# Nanobody variants against a RelE/StbE family toxin

The target was a bacterial addiction module toxin of the RelE/StbE family.

Target sequence: MHVKWTSKARRDLYSVDGYISQDNPTAAAETVLKIIAAVESLSQHAEMGRPGRVPDTRELVIPGLPFIVPYRISSSTIVILRVYHTSRKWPDQL

Starting nanobody, numbered sequentially along the chain: EVQLVESGGGVVQPGGSLRLSCAASGFDVGDNFMYWYRQAAGIERELIASINIEGTAKYVDSVKGRFTISRDNSENTMYLQMNSLRAEDTGLYYCTAVIRPNLEEEESELSIYWGQGTLVTVSS

Predicted structure:
């Protein structure tokens, strides 16, 4: 299956890098790379995330990091919807 | 095809200098997040420097003031100038790119690419 990122998800990921790297470039780079690597594993295991809070979505919990990645499965494509920090309040719709 | 090729590694005495190059193909170095990592024997890779699309460089404390990351968009190459080298800087140096998505597309792929590494040895 192919993994694709929405514009909102890509902006979320860049915000993680930009915000963290102000004070800790090691943590920022490692966080970005770990999120991307974890998300890429969905191409082989599309249903490994839990059922999401938003209907028709699933959520990938990023191991060892306070991030959750909502996604949906559409035909042969996995669409990454957002990248959220676990301490943030989530909307009912993505 | 995306490729990253490091060069410029070698053997140098403590206090010496080296300039590493990361030649890129299949994408523009000026449009993407790029990183330098190093790996000493028996140790996990560690980030040492990054440069963002705006040209802002960040460094880990162990290399601040000694290493400089830069890029030359006309040669599509990222550089790491390493000065005042120490024995602790010995290792295999990798460049890494995270290919920036086209923000005008609603959905696009995002991938991490690694070079093969270039060896730096700091010894007397």
């Amino acid at each position: 299956m192919h993994v694709k990122w929405t514009s909102k998800a890509r902006r979320d990921l860049y915000s993680v890098d930009g915000y963290i790297s102000q004070d800790n470039p090691t943590a920022a780079a490692e966080t970005v790379l770990k999120i991307i690597a974890a998300v890429e594993s969905l191409s082989q295991h599309a249903e490994m995330g839990r059922p999401g809070r938003v209907p028709d979505t699933r959520e990938l919990v990023i191991p060892g990091l306070p991030f959750i990645v909502p996604y949906r499965i559409s035909s042969s494509t996995i669409v990454i919807l957002r990248v959220y920090h676990t301490s943030r309040k989530w909307p009912d719709q993505l | 095809e995306v490729q990253l090729v490091e060069s410029g590694g070698g053997v140098v005495q403590p206090g010496g200098s080296l300039r590493l190059s990361c030649a890129a193909s299949g994408f523009d170095v000026g449009d993407n997040f790029m990183y330098w990592y190093r790996q000493a024997a028996g140790i996990e890779r560690e980030l040492i420097a990054s440069i963002n699309i705006e040209g802002t460089a960040k460094y880990v404390d162990s290399v601040k003031g000694r290493f400089t990351i830069s890029r030359d968009n006309s040669e599509n190459t990222m550089y790491l100038q390493m000065n005042s080298l120490r024995a602790e800087d010995t290792g295999l140096y990798y460049c890494t790119a995270v290919i920036r998505p086209n923000l005008e597309e609603e959905e696009s792929e995002l991938s991490i690419y690694w070079g093969q590494g270039t060896l730096v040895t700091v010894s007397s």

Binding was never measured, and all structures and outcomes described here were computed by a structure prediction model.

## Contacts around target Trp5 and the Pro25 to Glu40 helix

Trial 1 applied Y35V/I112L to the starting design, the first parent. Binder Tyr35 in CDR1 had rested against target Ala29, and Ile112 in CDR3 against target Leu33 and Ile36. Computed binding was essentially unchanged, and the parent was kept. The model could not place the variant reliably, so its contacts remained uncertain.

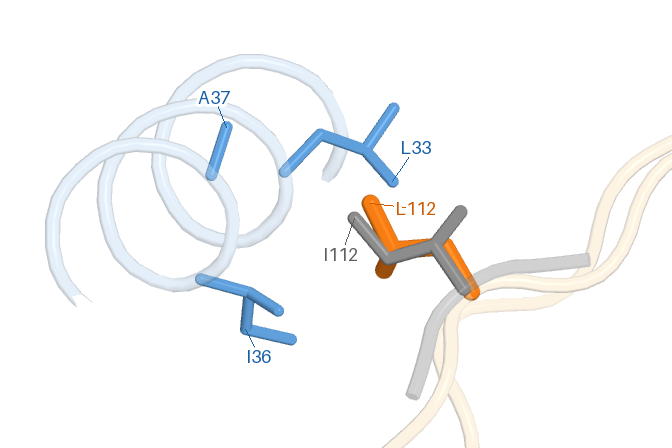
I112L beside target Leu33, Ile36 and Ala37, with the old side chain in gray, the new one in orange and target residues in blue. In every panel, a dashed line is a polar contact in that particular model; the discussion ignores those that don't recur across predictions.

Trial 2 made the CDR3 edits L110D/S111R. Leu110 had packed against target Trp5 and Ile36, while Ser111 had only grazed target Glu40. The variant was predicted to bind more weakly. No dependable pose emerged. Burying a carboxylate among hydrophobic side chains is usually costly, but the effect of Asp110 could not be separated from that of Arg111.

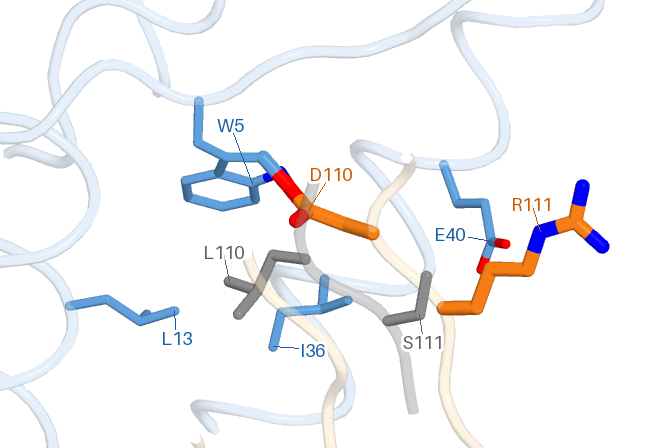
L110D/S111R with target Trp5, Leu13, Ile36 and Glu40.

In trial 3, S108L/L110Y replaced the same leucine along with Ser108, which had hydrogen-bonded to target Arg10 and, backbone to backbone, to target Trp5. Computed binding went down. The pose was uncertain, but losing the serine hydroxyl or bringing a tyrosine hydroxyl into a nonpolar site could have contributed.

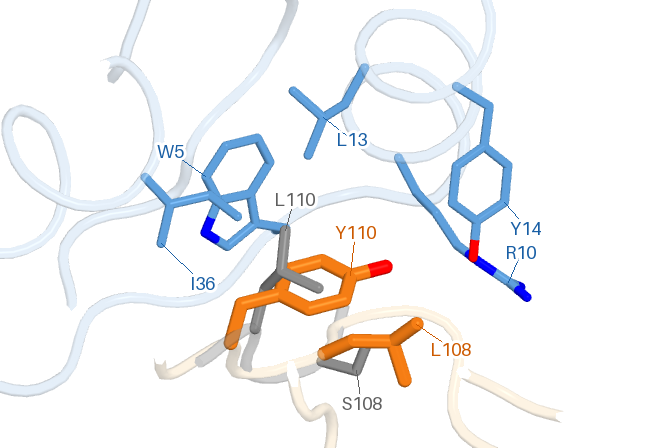
S108L/L110Y with target Trp5, Arg10, Leu13, Tyr14 and Ile36.

Trial 4, L110Y/I112P, changed two binder residues that had together covered target Trp5, Leu33 and Ile36. The pair was computed to be unfavorable. The new contacts could not be established. Proline restricts the backbone and may have distorted the loop, although the tyrosine could also have been responsible.

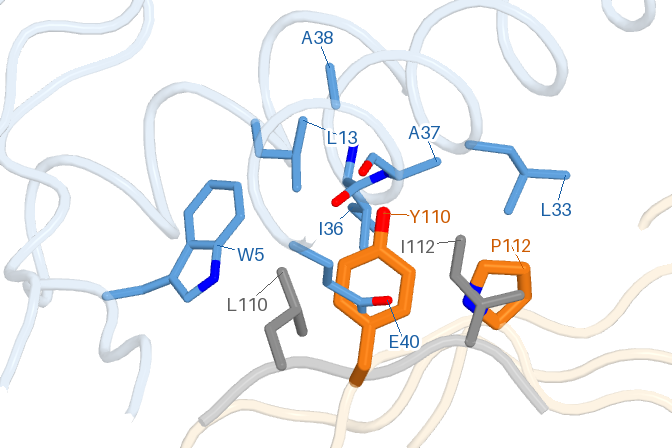
L110Y/I112P laid onto the parent's pose, with target residues including Trp5, Leu33 and Ile36.

Trial 5 combined Y59F/I112L. Tyr59 in CDR2 had made marginal contact with target Pro25, and Ile112 had lain against target Leu33 and Ile36. By the model, this variant was less likely to bind. It lacked a reliable pose, and the parent's contacts did not explain the cost of such conservative edits.

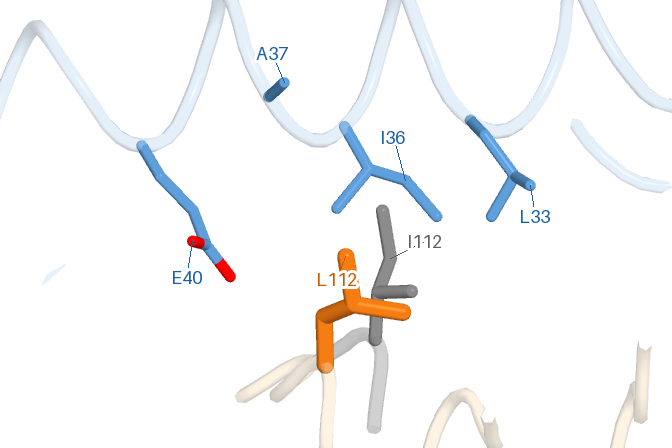
I112L with target Leu33, Ile36, Ala37 and Glu40.

Trial 6, L110I/S111G, altered the leucine on target Trp5 and Ile36 and the serine near target Glu40. The edits were predicted to be harmless but brought no gain, so the parent stayed. Although the variant's placement was uncertain, isoleucine plausibly preserved the hydrophobic character of position 110.

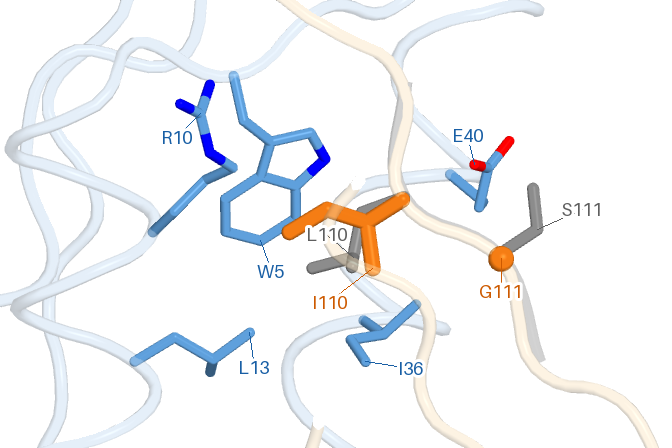
L110I/S111G with target Trp5, Arg10, Leu13, Ile36 and Glu40.

Trial 7 tested Y35H alone, at the binder residue touching target Ala29. The edit was predicted to be harmful. No trustworthy pose was obtained. Since valine had been tolerated here in trial 1, the polarity of histidine seemed a likelier cause than its smaller size.

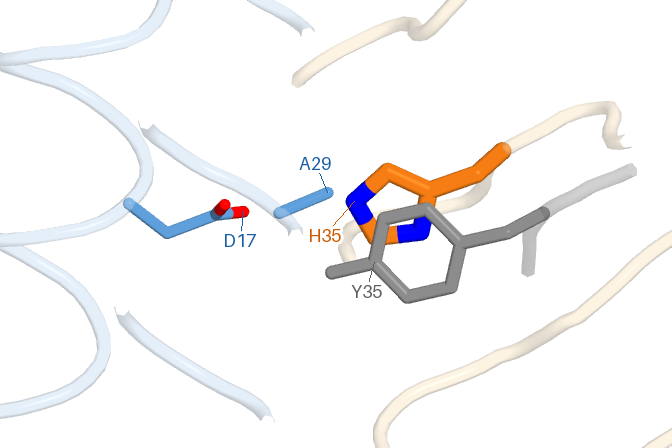
Y35H with target Asp17 and Ala29.

## CDR3 and the target's strands

Trial 8 introduced E109Y, where the binder's glutamate had brushed target His2, Val3, Lys4 and Trp5. Predicted binding stayed about level, and the edit was not retained. Tyr109 packed against target Lys4, a contact that apparently added little.

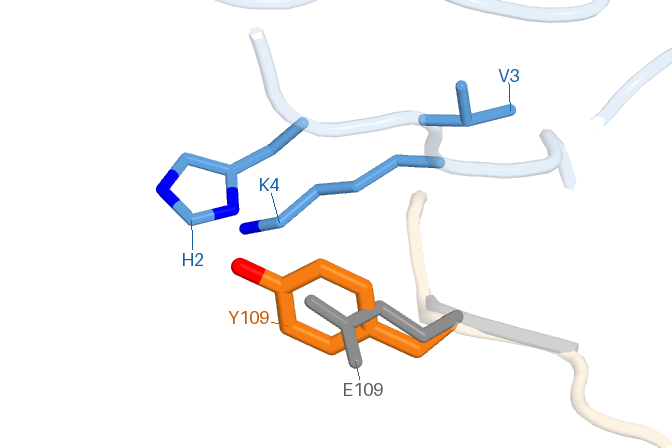
E109Y with target His2, Val3 and Lys4.

Trial 9 made the edit P101L at a CDR3 proline that had no consistent contact with the target. The variant was predicted to bind far more tightly and became the parent. Leu101 made no lasting contact either, but its neighbors in the loop changed theirs. Binder Glu105 gained a salt bridge to target Lys4, and binder Glu106 exchanged a backbone hydrogen bond with target Ser7 for one with target Arg10. Binder Arg100 also came close to that arginine, despite their like charges. The benefit was probably indirect: removing the proline's backbone constraint may have let CDR3 settle into a better-fitting shape.

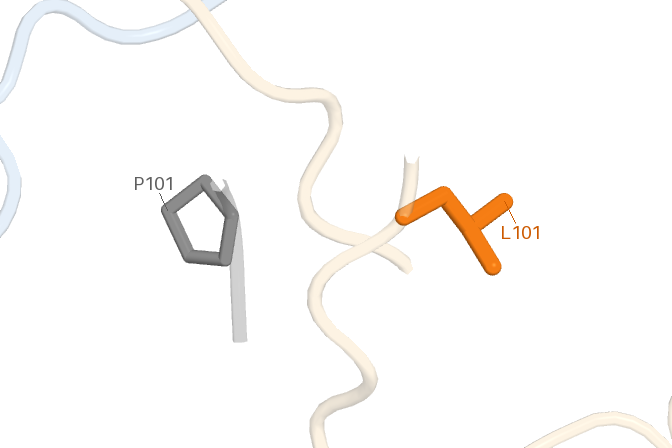
P101L with the earlier binder laid onto the new pose and no target residue near enough to be drawn.

Trial 10 added K58H/E107W to this parent. Lys58 in CDR2 had lain against target Ser21 and Pro25. Glu107 in CDR3 had contacted target Lys4, Thr6 and Val79 and formed a salt bridge with target Arg72. Computed binding fell. Both new residues kept the packing, and His58 added hydrogen bonding to target Ser21. However, the Arg72 bridge disappeared, as did the links from binder Glu105 to target Lys4 and from binder Glu106 to target Arg10. The bulky tryptophan may have shifted the loop, though neither edit was tested alone.

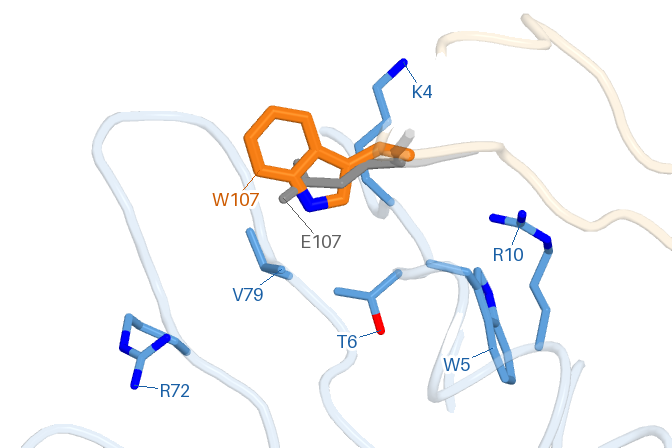
E107W with target Lys4, Trp5, Thr6, Arg10, Arg72 and Val79.

## CDR1 near target Asp17

Trial 11, Y35R, replaced the binder tyrosine resting on target Ala29. The model made this variant less likely to bind. Arg35 still touched Ala29 and formed a salt bridge with target Asp17, and binder Glu106 gained a hydrogen bond to target Ser7. Meanwhile, framework Tyr37 lost its packing against target Leu33. As with histidine, a more polar side chain seemed poorly suited to this site, and the ion pair may not have repaid the cost of shedding water.

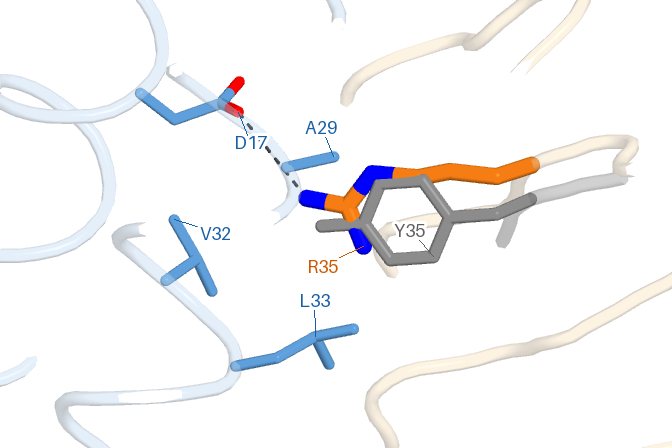
Y35R with target Asp17, Ala29, Val32 and Leu33.

Trial 12 paired F33L/S111K. Binder Phe33 had packed against target Tyr14 and Asp17, while Ser111 had scarcely reached target Glu40. Computed binding went up, and both edits joined P101L in the parent. The binder's new Leu33 contacted target Asp17 and Val32, and Lys111 lay against target Glu40 in a salt bridge. A closer aliphatic fit, the added charge pairing or both could have accounted for the gain. A positive charge at 111 was no guarantee, since arginine there had accompanied Asp110 in the unfavorable trial 2.

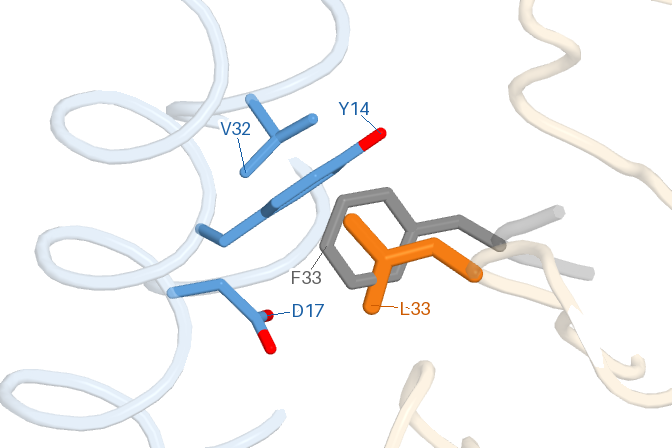
F33L with target Tyr14, Asp17 and Val32.

## Contacts at target Arg72 and Ser21

Trial 13 tested E107Q, removing the charge from the binder residue that paired with target Arg72 and touched target Lys4, Thr6 and Val79. The edit was computed to be neutral and was not carried forward. Gln107 retained the packing without the salt bridge. This suggested that the bridge was dispensable and that its loss alone did not explain trial 10.

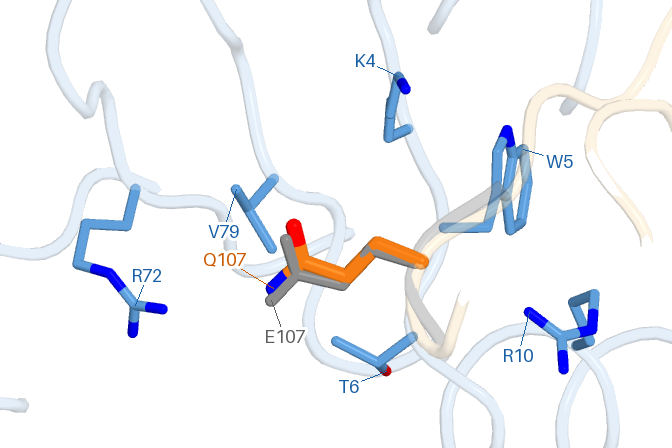
E107Q with target Lys4, Trp5, Thr6, Arg10, Arg72 and Val79.

In trial 14, D28L/E107D shortened that same glutamate and replaced CDR1 Asp28, which had no persistent target contact. Predicted binding hardly moved, leaving the parent in place. Leu28 likewise did not engage the target. Asp107 kept target Lys4 and Thr6 but lost Val79 and Arg72, again implying that the contacts made by the end of this side chain mattered little.

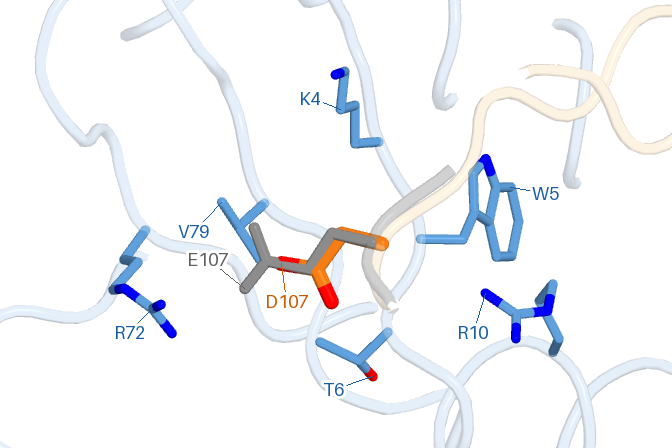
E107D with target Lys4, Trp5, Thr6, Arg10, Arg72 and Val79.

Trial 15 placed K58Y at the binder position facing target Ser21 and Pro25. The variant was predicted to bind about as tightly as the parent, which was retained. Tyr58 kept those contacts and also reached target Gln22. This part of the surface appeared to accept a ring as readily as the lysine chain.

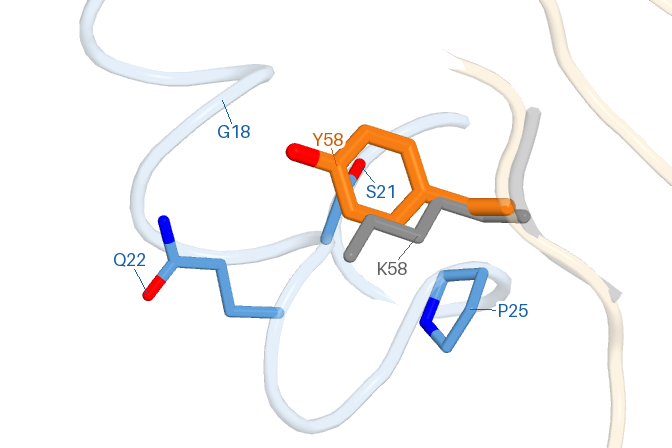
K58Y with target Gly18, Ser21, Gln22 and Pro25.

## The hydrophobic surface at target Trp5 and Ile36

Trial 16 introduced L110F/I112Y. In the parent, Leu110 had contacted target Trp5 and Arg10, and Ile112 had contacted target Leu33 and Ile36. Computed binding showed no clear change, and the edits were not adopted. Phe110 extended its packing to target Leu13 and Tyr14, while Tyr112 kept the isoleucine's partners. Hydrogen bonds appeared from binder Tyr35 to target Asp17 and from binder Glu106 to the backbone of target Ser7. In exchange, binder Tyr37 lost target Leu33, and binder Glu107 lost target Lys4 and Thr6. The gains around the larger rings may have been offset by these losses.

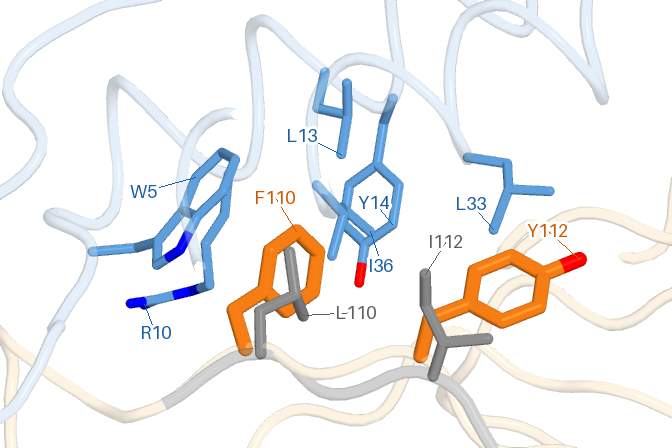
L110F/I112Y with target Trp5, Arg10, Leu13, Tyr14, Leu33 and Ile36.

## The whole interface

The best design was the trial 12 variant, carrying F33L/P101L/S111K. It was predicted to bind far more tightly than the starting design, and its interface was modelled with confidence.

Final sequence: EVQLVESGGGVVQPGGSLRLSCAASGFDVGDNLMYWYRQAAGIERELIASINIEGTAKYVDSVKGRFTISRDNSENTMYLQMNSLRAEDTGLYYCTAVIRLNLEEEESELKIYWGQGTLVTVSS

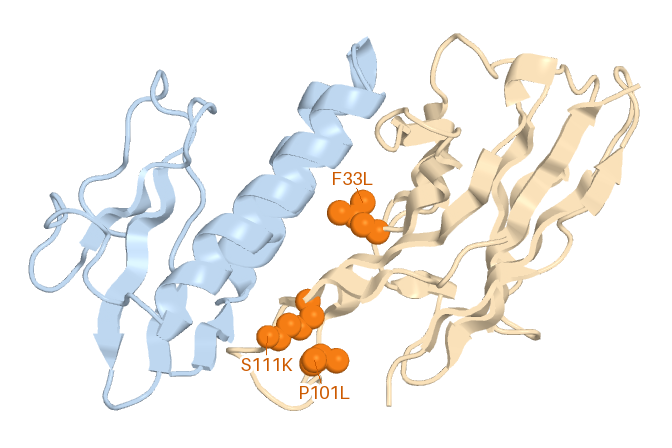
The final complex, with the target in pale blue, the binder in pale orange and the F33L/P101L/S111K side chains as orange spheres.

The predictions favored a binder whose CDR3 carried most of the interface. Binder Ser108 paired with the backbone of target Trp5 and, with Glu106, hydrogen-bonded to target Arg10. An acid at binder position 105 matched target Lys4, and a lysine at 111 matched target Glu40. Hydrophobic residues at 98, 110 and 112 covered target Trp5, Leu33 and Ile36, with room for aromatic rings at the latter two positions. Outside CDR3, binder Leu33, Tyr35, Tyr37, Leu47 and Ile53 supplied aliphatic and aromatic packing against the target's helices.

The clearest predicted preference was for leucine over proline at binder position 101, which apparently acted through loop shape. Positions 58, 107 and 109 tolerated some substitution without benefit. The predictions disfavored histidine or arginine at 35, even when arginine added a salt bridge. They also disfavored aspartate or tyrosine at 110, leucine at 108, proline at 112, and the combinations K58H/E107W and Y59F/I112L, although all of that evidence came from paired edits.